Designing a minibinder against a bacterial antibiotic biosynthesis monooxygenase

Target, antibiotic biosynthesis monooxygenase: MIYVIASIEVKEGAKEEFLKIFKANVPAVKAESGCIMYQPTVDFDSGMDAQKHIPDNVVTIIEGWACVECLKKHLASPHMLKYKEDVKNLVKGTTLNIVEPA

Starting binder: SMEKIVDAVRGSSREDFRAFHYAMAAYVNASRGERAAAAARARRVLRTIARHEGYDPDDVSDETSERELESISLEVFV

Predicted structure:
Amino acid sequence: MIYVIASIEVKEGAKEEFLKIFKANVPAVKAESGCIMYQPTVDFDSGMDAQKHIPDNVVTIIEGWACVECLKKHLASPHMLKYKEDVKNLVKGTTLNIVEPA
Amino acid sequence: SMEKIVDAVRGSSREDFRAFHYAMAAYVNASRGERAAAAARARRVLRTIARHEGYDPDDVSDETSERELESISLEVFV
Repeated sequence: MIYVIASIEVKEGAKEEFLKIFKANVPAVKAESGCIMYQPTVDFDSGMDAQKHIPDNVVTIIEGWACVECLKKHLASPHMLKYKEDVKNLVKGTTLNIVEPA
Repeated sequence: SMEKIVDAVRGSSREDFRAFHYAMAAYVNASRGERAAAAARARRVLRTIARHEGYDPDDVSDETSERELESISLEVFV
């Protein structure tokens, strides 16, 4: 099992449209073999002084996959290829962190 | 360099962007006997994109490894 933290930087003014397209794709992703968790997130202000805030133009995707091969097949699936085309002009870049249980 | 190629794919037309990601999907889904041919198609798409975006297409050689192709695909999109 692996966890993925995907930080997606969107263009100014594109966040609402990006989230609409992303959320429309979530049911298809959750139906994939090996998908354990797939949740788009935004910054939440807890009021705690120790909190480091996520920038407003960054959407953070919290994912769980059974294996790396499952993740690779996910990225190559037809609904993900359509998603990539639909958001191409909304996204400035993506950073991926992949971790395993310690 | 890999950075130039990644930048070329990110800045490419919708058609070229689709072509690259579909070629990589075919590579991921290829059987063992088909992987080399699928990788060769992905390299040809990258060379076409490099040319279209004003980069040197020789930055993508026939020697570009499958691991390097996977890295380009991941750095462009997740």

All structures and binding outcomes here were predicted by computer, and none was measured in an experiment.

1. The first variant combined R10F, in the binder's helix 1, with S12Q, in the following loop. Arg10 and Ser12 each made a backbone hydrogen bond with the target's Lys88. The pair was dropped, as it was predicted to bind worse than the reference (the best design so far, here the starting one). No dependable bound arrangement emerged. The new side chains may have disturbed the backbone's approach to Lys88, but neither replacement could be blamed individually.

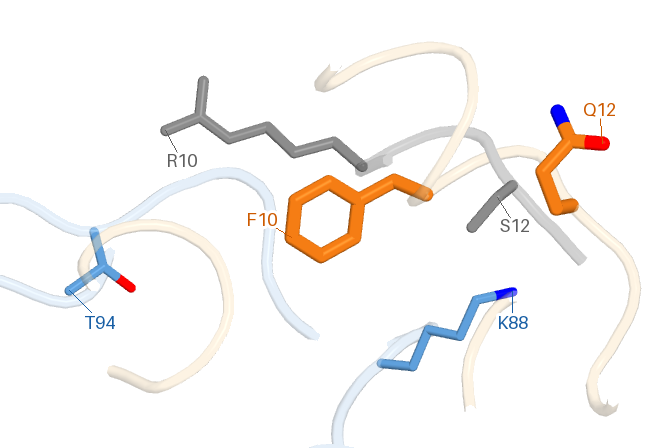
R10F and S12Q near the target's Lys88 and Thr94, with old side chains in gray, new ones in orange and target residues in blue. These views use one predicted model apiece and draw its polar contacts as dashes; the text goes by what most predictions agree on, which may be fewer bonds.

2. G11Q added a side chain in helix 1, where glycine only grazed the target's Lys88. It rendered the binder neither more nor less potent in the prediction, and was not kept. Gln11 remained at the fringe of Lys88, which probably explained the indifference. A new hydrogen bond from the binder's His21 to the target's Lys84 brought no evident benefit.

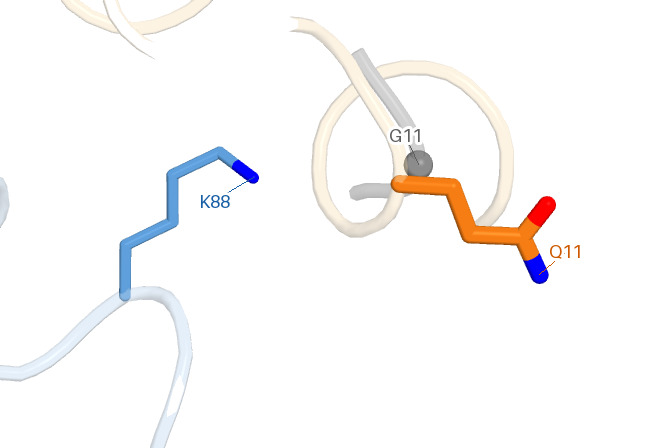
G11Q beside the target's Lys88.

3. F77Y added a hydroxyl to a ring in helix 4 that lay against the target's Lys84 and Val87. Predicted recognition of the target was about equal to that of the reference, which stayed in place. Tyr77 rested on the target's Leu75 and Lys84 and made a backbone hydrogen bond with the latter, while the binder's Arg10 and Phe17 lost contacts with the target's Lys88. Gains and losses may have cancelled.

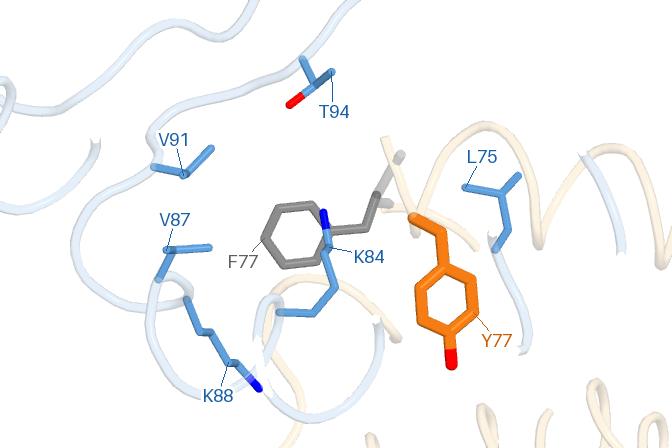
F77Y among the target's Leu75, Lys84, Val87 and Lys88.

4. R18F replaced an arginine in helix 2 that leaned on the target's Glu85 and formed a salt bridge with it. Taken on its own, the replacement appeared to disfavor modelled binding, and it was discarded. The binder could no longer be placed reliably. A rigid, uncharged ring was probably a poor neighbor for the glutamate's carboxylate.

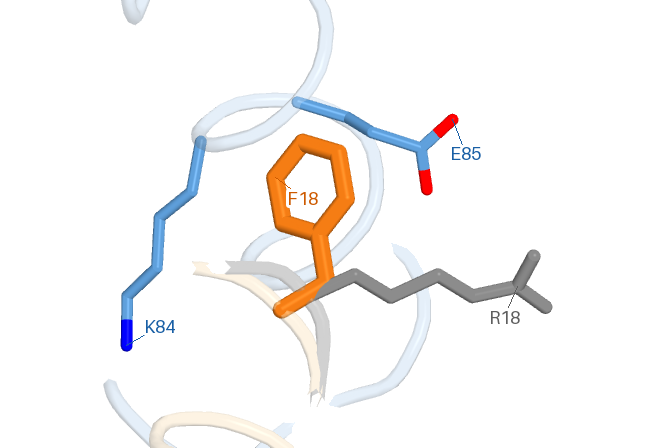
R18F with the target's Lys84 and Glu85.

5. Y22L exchanged a helix 2 aromatic that sat against the target's Leu81 for a smaller hydrophobic residue. The variant brought no predicted gain or loss and was set aside. Leu22 only brushed Leu81, the binder's Ala25 lost touch with that residue, and its Arg14 lost a salt bridge to the target's Glu85. These contacts seemed dispensable in this design.

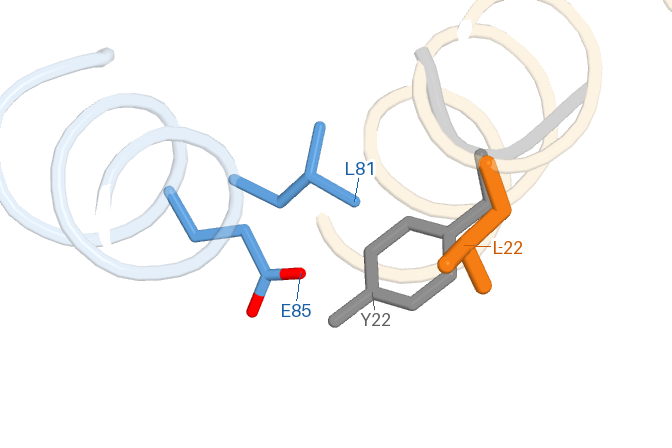
Y22L near the target's Leu81 and Glu85.

6. R18K put a shorter basic residue in place of the arginine paired with the target's Glu85. It left the binder's computed potency about the same, so the reference stood. Lys18 scarcely reached Glu85, and the salt bridges from binder positions 14 and 18 both disappeared. Given the result with phenylalanine, a flexible, positive side chain near Glu85 seemed to matter more than a well-formed ion pair.

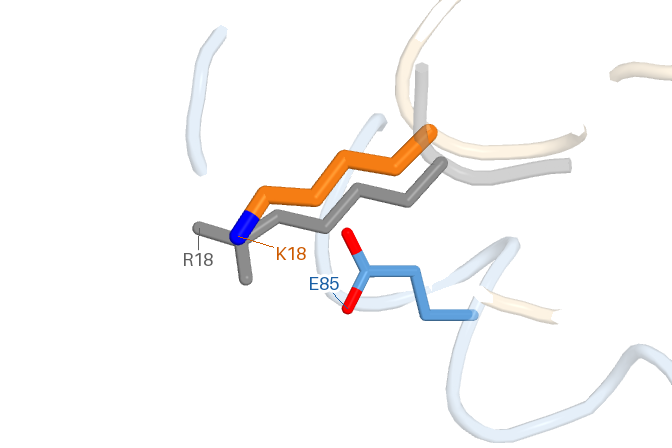
R18K next to the target's Glu85.

7. R18Y tested a ring with a polar tip in place of the same salt bridge to the target's Glu85. Predicted recognition was poorer than in the reference, and Arg18 stayed. No trustworthy complex was obtained. A hydroxyl can hydrogen bond to a carboxylate, but here it apparently could not stand in for charge and flexibility.

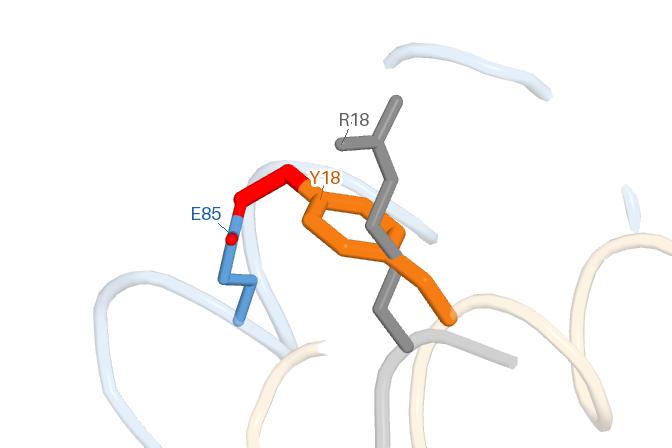
R18Y next to the target's Glu85.

8. H21R replaced a helix 2 histidine that rested against the target's Lys84. By itself, it appeared to weaken predicted binding and was rejected. The model found no convincing placement for the binder. A long, positively charged side chain may have been repelled by Lys84 or may have crowded the site.

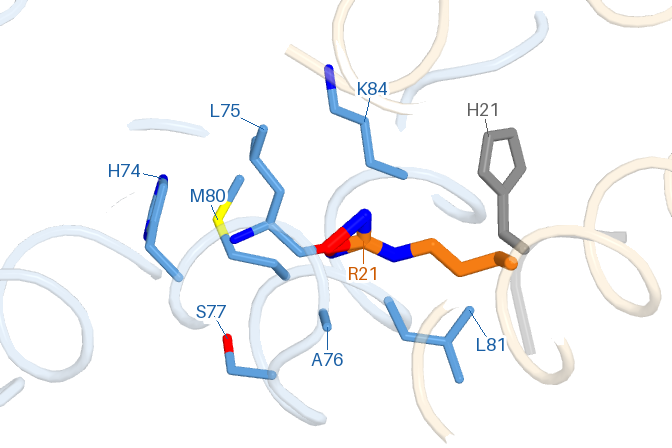
H21R among the target's Leu75, Ala76, Ser77, Leu81 and Lys84.

9. R18L offered an aliphatic side chain where arginine paired with the target's Glu85. This variant was dropped because it was expected to bind worse, and its position on the target was uncertain. Leucine had now fared like phenylalanine and tyrosine, whereas lysine was tolerated. Loss of positive charge therefore explained the series more simply than aromatic bulk did.

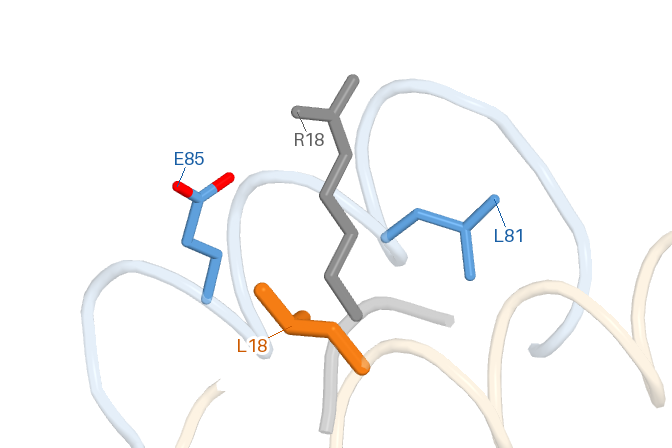
R18L with the target's Leu81 and Glu85.

10. R10M replaced the helix 1 arginine whose backbone hydrogen bonded with the target's Lys88. It rendered the binder far more potent in the prediction, and the variant became the reference. Met10 kept that bond while the binder shifted on the target. In helix 2, Phe17 gained contacts with the target's Leu81 and Glu85, and Arg18 with Leu81. Meanwhile, the binder's His21 left the target's Lys84, and its Ala25 left the target's Ala76 and Leu81. Removing a positive charge near Lys88 may have allowed a better seating. Phenylalanine had also removed that charge, but it was more rigid and had been accompanied by S12Q.

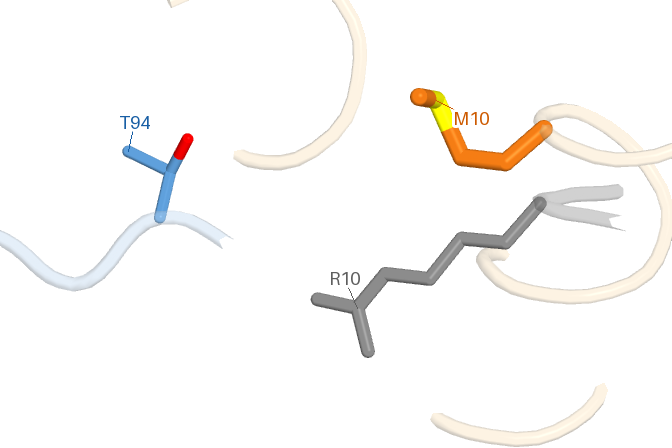
R10M near the target's Thr94.

11. S73F, made on the R10M design, enlarged a helix 4 serine that hardly touched the target's Leu75. Predicted recognition improved over the reference, and the replacement was carried forward. Phe73 covered the target's Leu75 and Ala76. The binder's Ala25 regained Ala76 and its Phe77 reached the target's Leu81, although its His21 gave up a hydrogen bond to the Ala76 backbone and a contact with the target's Ser77. The ring probably buried a nonpolar patch that serine was too small and polar to cover.

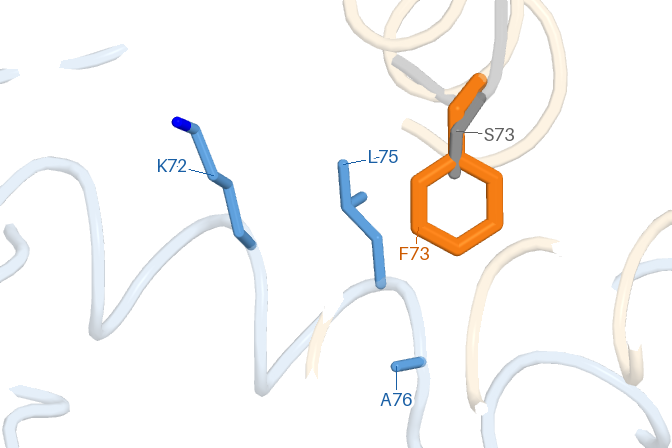
S73F with the target's Lys72, Leu75 and Ala76.

12. E75L replaced a glutamate in the binder's helix 4 that had no persistent contact with the target. On its own, it appeared neutral for computed binding and was not adopted. The new leucine just reached Thr94 and Leu96 on a target strand, and the binder's Met10 gained packing and a backbone hydrogen bond with the target's Lys88. The strand contact was perhaps too glancing to help.

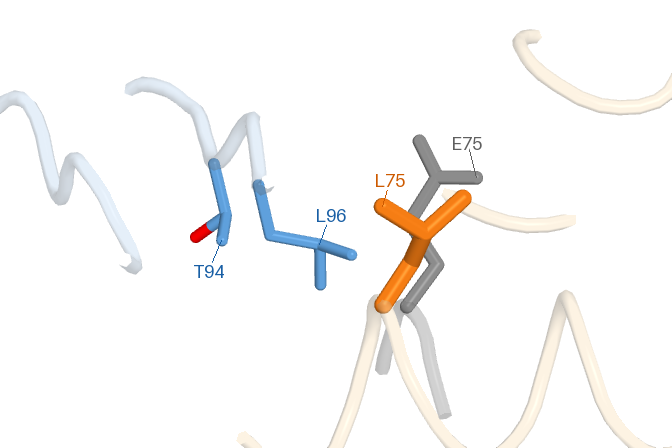
E75L near the target's Thr94 and Leu96.

13. E15A trimmed a helix 2 glutamate that made no lasting contact with the target. The prediction showed no gain and no loss, and the reference was unchanged. Ala15 was equally uninvolved, which likely explained the result, although the binder's Val78 picked up a contact with the target's Thr94.

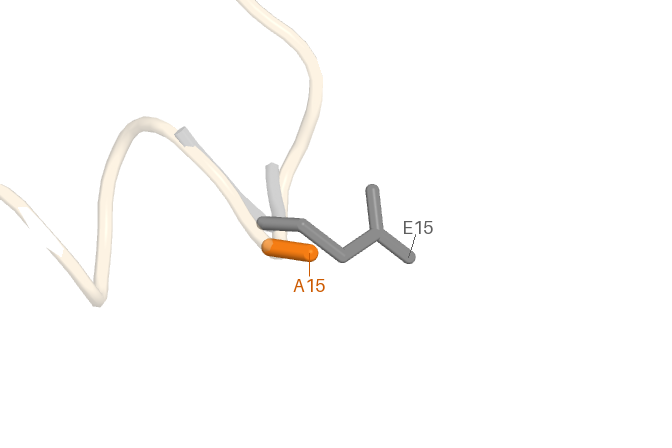
E15A, with no target residue close enough to be drawn.

14. R41N changed an arginine in helix 3, also without a regular partner on the target. It rendered the binder far less potent in the prediction and was discarded. No reliable binding arrangement remained, a result that interface contacts did not explain. Asparagine is a poor helix former, so it may have unsettled the binder's own fold.

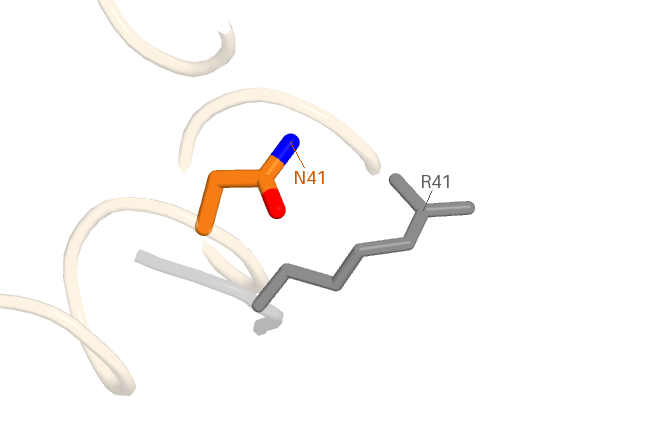
R41N laid onto the earlier design's pose, with no target residue close enough to be drawn.

15. R18K and H21Y were made together in helix 2. Arg18 lay against the target's Leu81 and Glu85, forming a salt bridge with the latter. His21 touched the target's Ala76 and Leu81 and hydrogen bonded to the backbone of its Leu75 and Ser77. Predicted recognition was far poorer than in the reference, and neither replacement was kept. Lys18 retained the packing but not the salt bridge, while Tyr21 bonded to the backbone of Ala76 and Ser77 instead. The larger ring may have fitted badly, or the salt bridge may have mattered more since the binder shifted. R18K had been neutral only in the starting design, so the cause remained open.

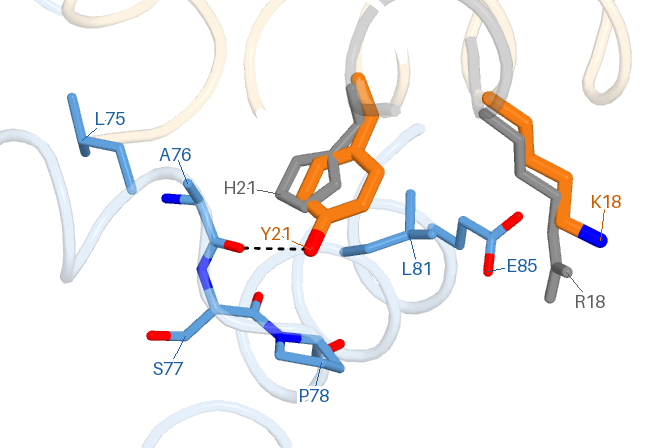
R18K and H21Y with the target's Leu75, Ala76, Ser77, Leu81 and Glu85.

16. A50L, in helix 3, was combined with E75L, in helix 4. Neither original residue touched the target consistently. Together they appeared to favor predicted binding, and both entered the reference. The binder's Leu75 now settled against the target's Leu96, and its Met10 gained contacts with the target's Lys88 and Val91, including a backbone hydrogen bond with Lys88. Leu50 stayed out of the interface. Since E75L alone had been neutral, Leu50 seemed to contribute indirectly, perhaps by steadying the helices, though it was never tested alone.

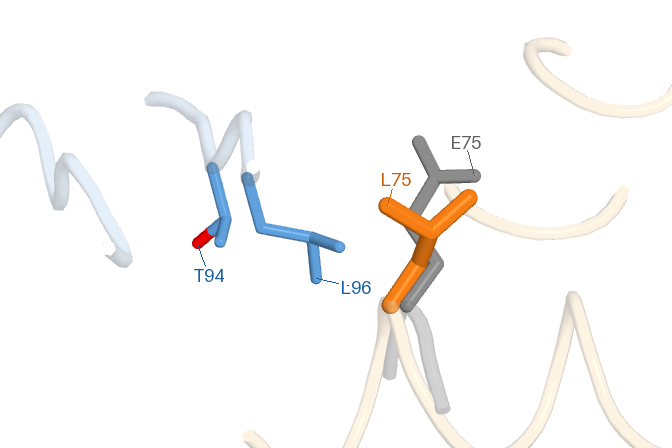
The E75L replacement of this pair, near the target's Thr94 and Leu96.

17. F17R and F73I replaced a ring in each of helices 2 and 4. Phe17 lay across the target's Leu81, Lys84, Glu85 and Lys88, and Phe73 covered its Leu75 and Ala76. The variant was predicted to bind far worse and was dropped. The binder had no well-defined position on the target. Arginine would bring positive charge between two lysines, and isoleucine would offer less surface than a ring, so either or both could have been responsible.

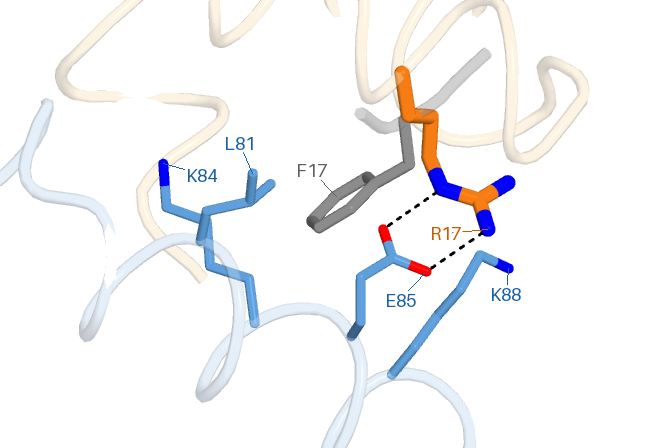
The F17R replacement of this pair, with the target's Leu81, Lys84, Glu85 and Lys88.

18. L74P replaced a helix 4 leucine that nestled against the target's Leu75 and Leu96. It made the binder far less potent in the prediction and was rejected. Pro74 still touched both leucines, but the binder's Phe77 lost the target's Leu75, and its Met10 lost packing with the target's Lys88 and Val91. Proline lacks the backbone amide hydrogen that a helix needs, so it probably distorted this segment.

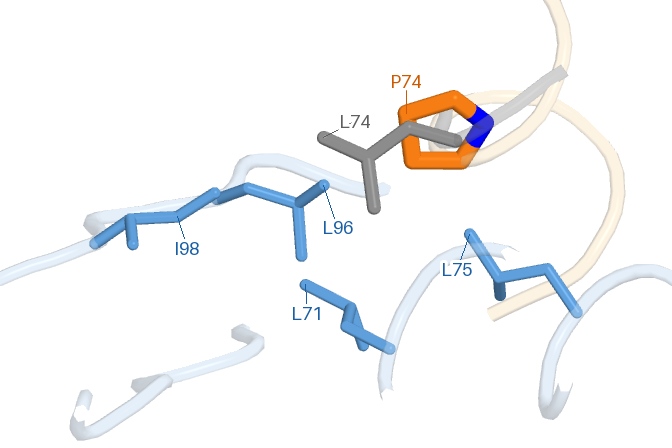
L74P among the target's Leu71, Leu75, Leu96 and Ile98.

19. F77H changed the helix 4 ring that now rested on the target's Leu75, Leu81 and Lys84. Predicted recognition was far poorer than in the reference, so Phe77 stayed. His77 kept Leu75 and Lys84 but lost Leu81. The binder's Met10 and Phe17 also lost packing with the target's Lys88 and Glu85, respectively. As tyrosine had been tolerated in the starting design, this site seemed to need a large, mostly nonpolar ring, which histidine could not supply.

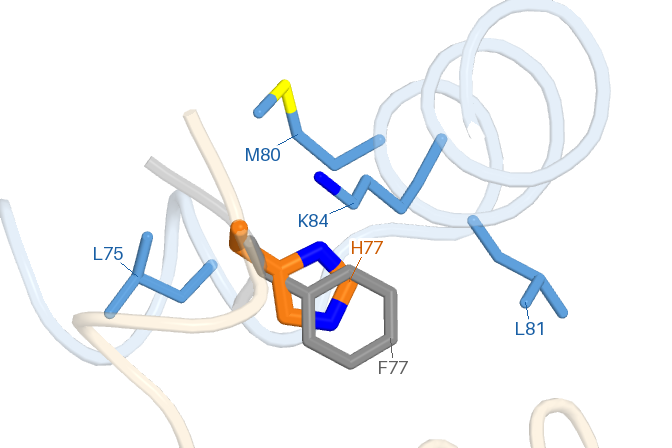
F77H among the target's Leu75, Met80, Leu81 and Lys84.

The best design carried R10M, A50L, S73F and E75L. It was predicted to bind far better than the starting design, with a confidently modelled interface.

Final binder: SMEKIVDAVMGSSREDFRAFHYAMAAYVNASRGERAAAAARARRVLRTILRHEGYDPDDVSDETSERELESIFLLVFV

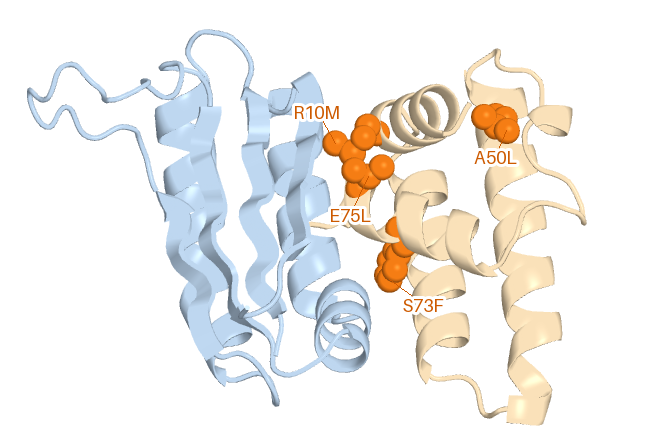
The whole final complex, with the target in pale blue, the binder in pale orange and the side chains that differ from the start as orange spheres.

The predictions favored broad nonpolar coverage of the target's helical face and the adjoining strand. In the binder's helix 4, this meant phenylalanine at position 73 over the target's Leu75 and Ala76, and a large aromatic at 77 against its Leu75, Leu81 and Lys84. Binder leucines at 74 and 75 reached the target's Leu96, the second helping only in company with the binder's Leu50. At the other side of the interface, the predictions favored flexible, uncharged methionine at binder position 10, beside the target's Lys88 and Val91. The binder's Phe17 spanned the target's Leu81 and the stems of its Lys84, Glu85 and Lys88, though it was never replaced alone.

Polar contacts framed this surface. The predictions favored a basic residue at binder position 18, with arginine the safer choice, facing the target's Glu85. They also favored keeping the binder's His21, which bonded to the backbone of the target's Leu75 and Ser77. Backbone hydrogen bonds tied binder positions 10 and 12 to the target's Lys88, and 76 and 78 to its Lys84. The binder's Arg14 and Glu70 formed salt bridges with the target's Glu85 and Lys72, respectively, but neither was varied.

Binder positions 11, 15 and 22 tolerated the replacements tried. The predictions argued against uncharged, hydrophobic residues at 18, arginine at 21, proline at 74 and histidine at 77. They also argued against asparagine at 41, even though that position lay away from the target.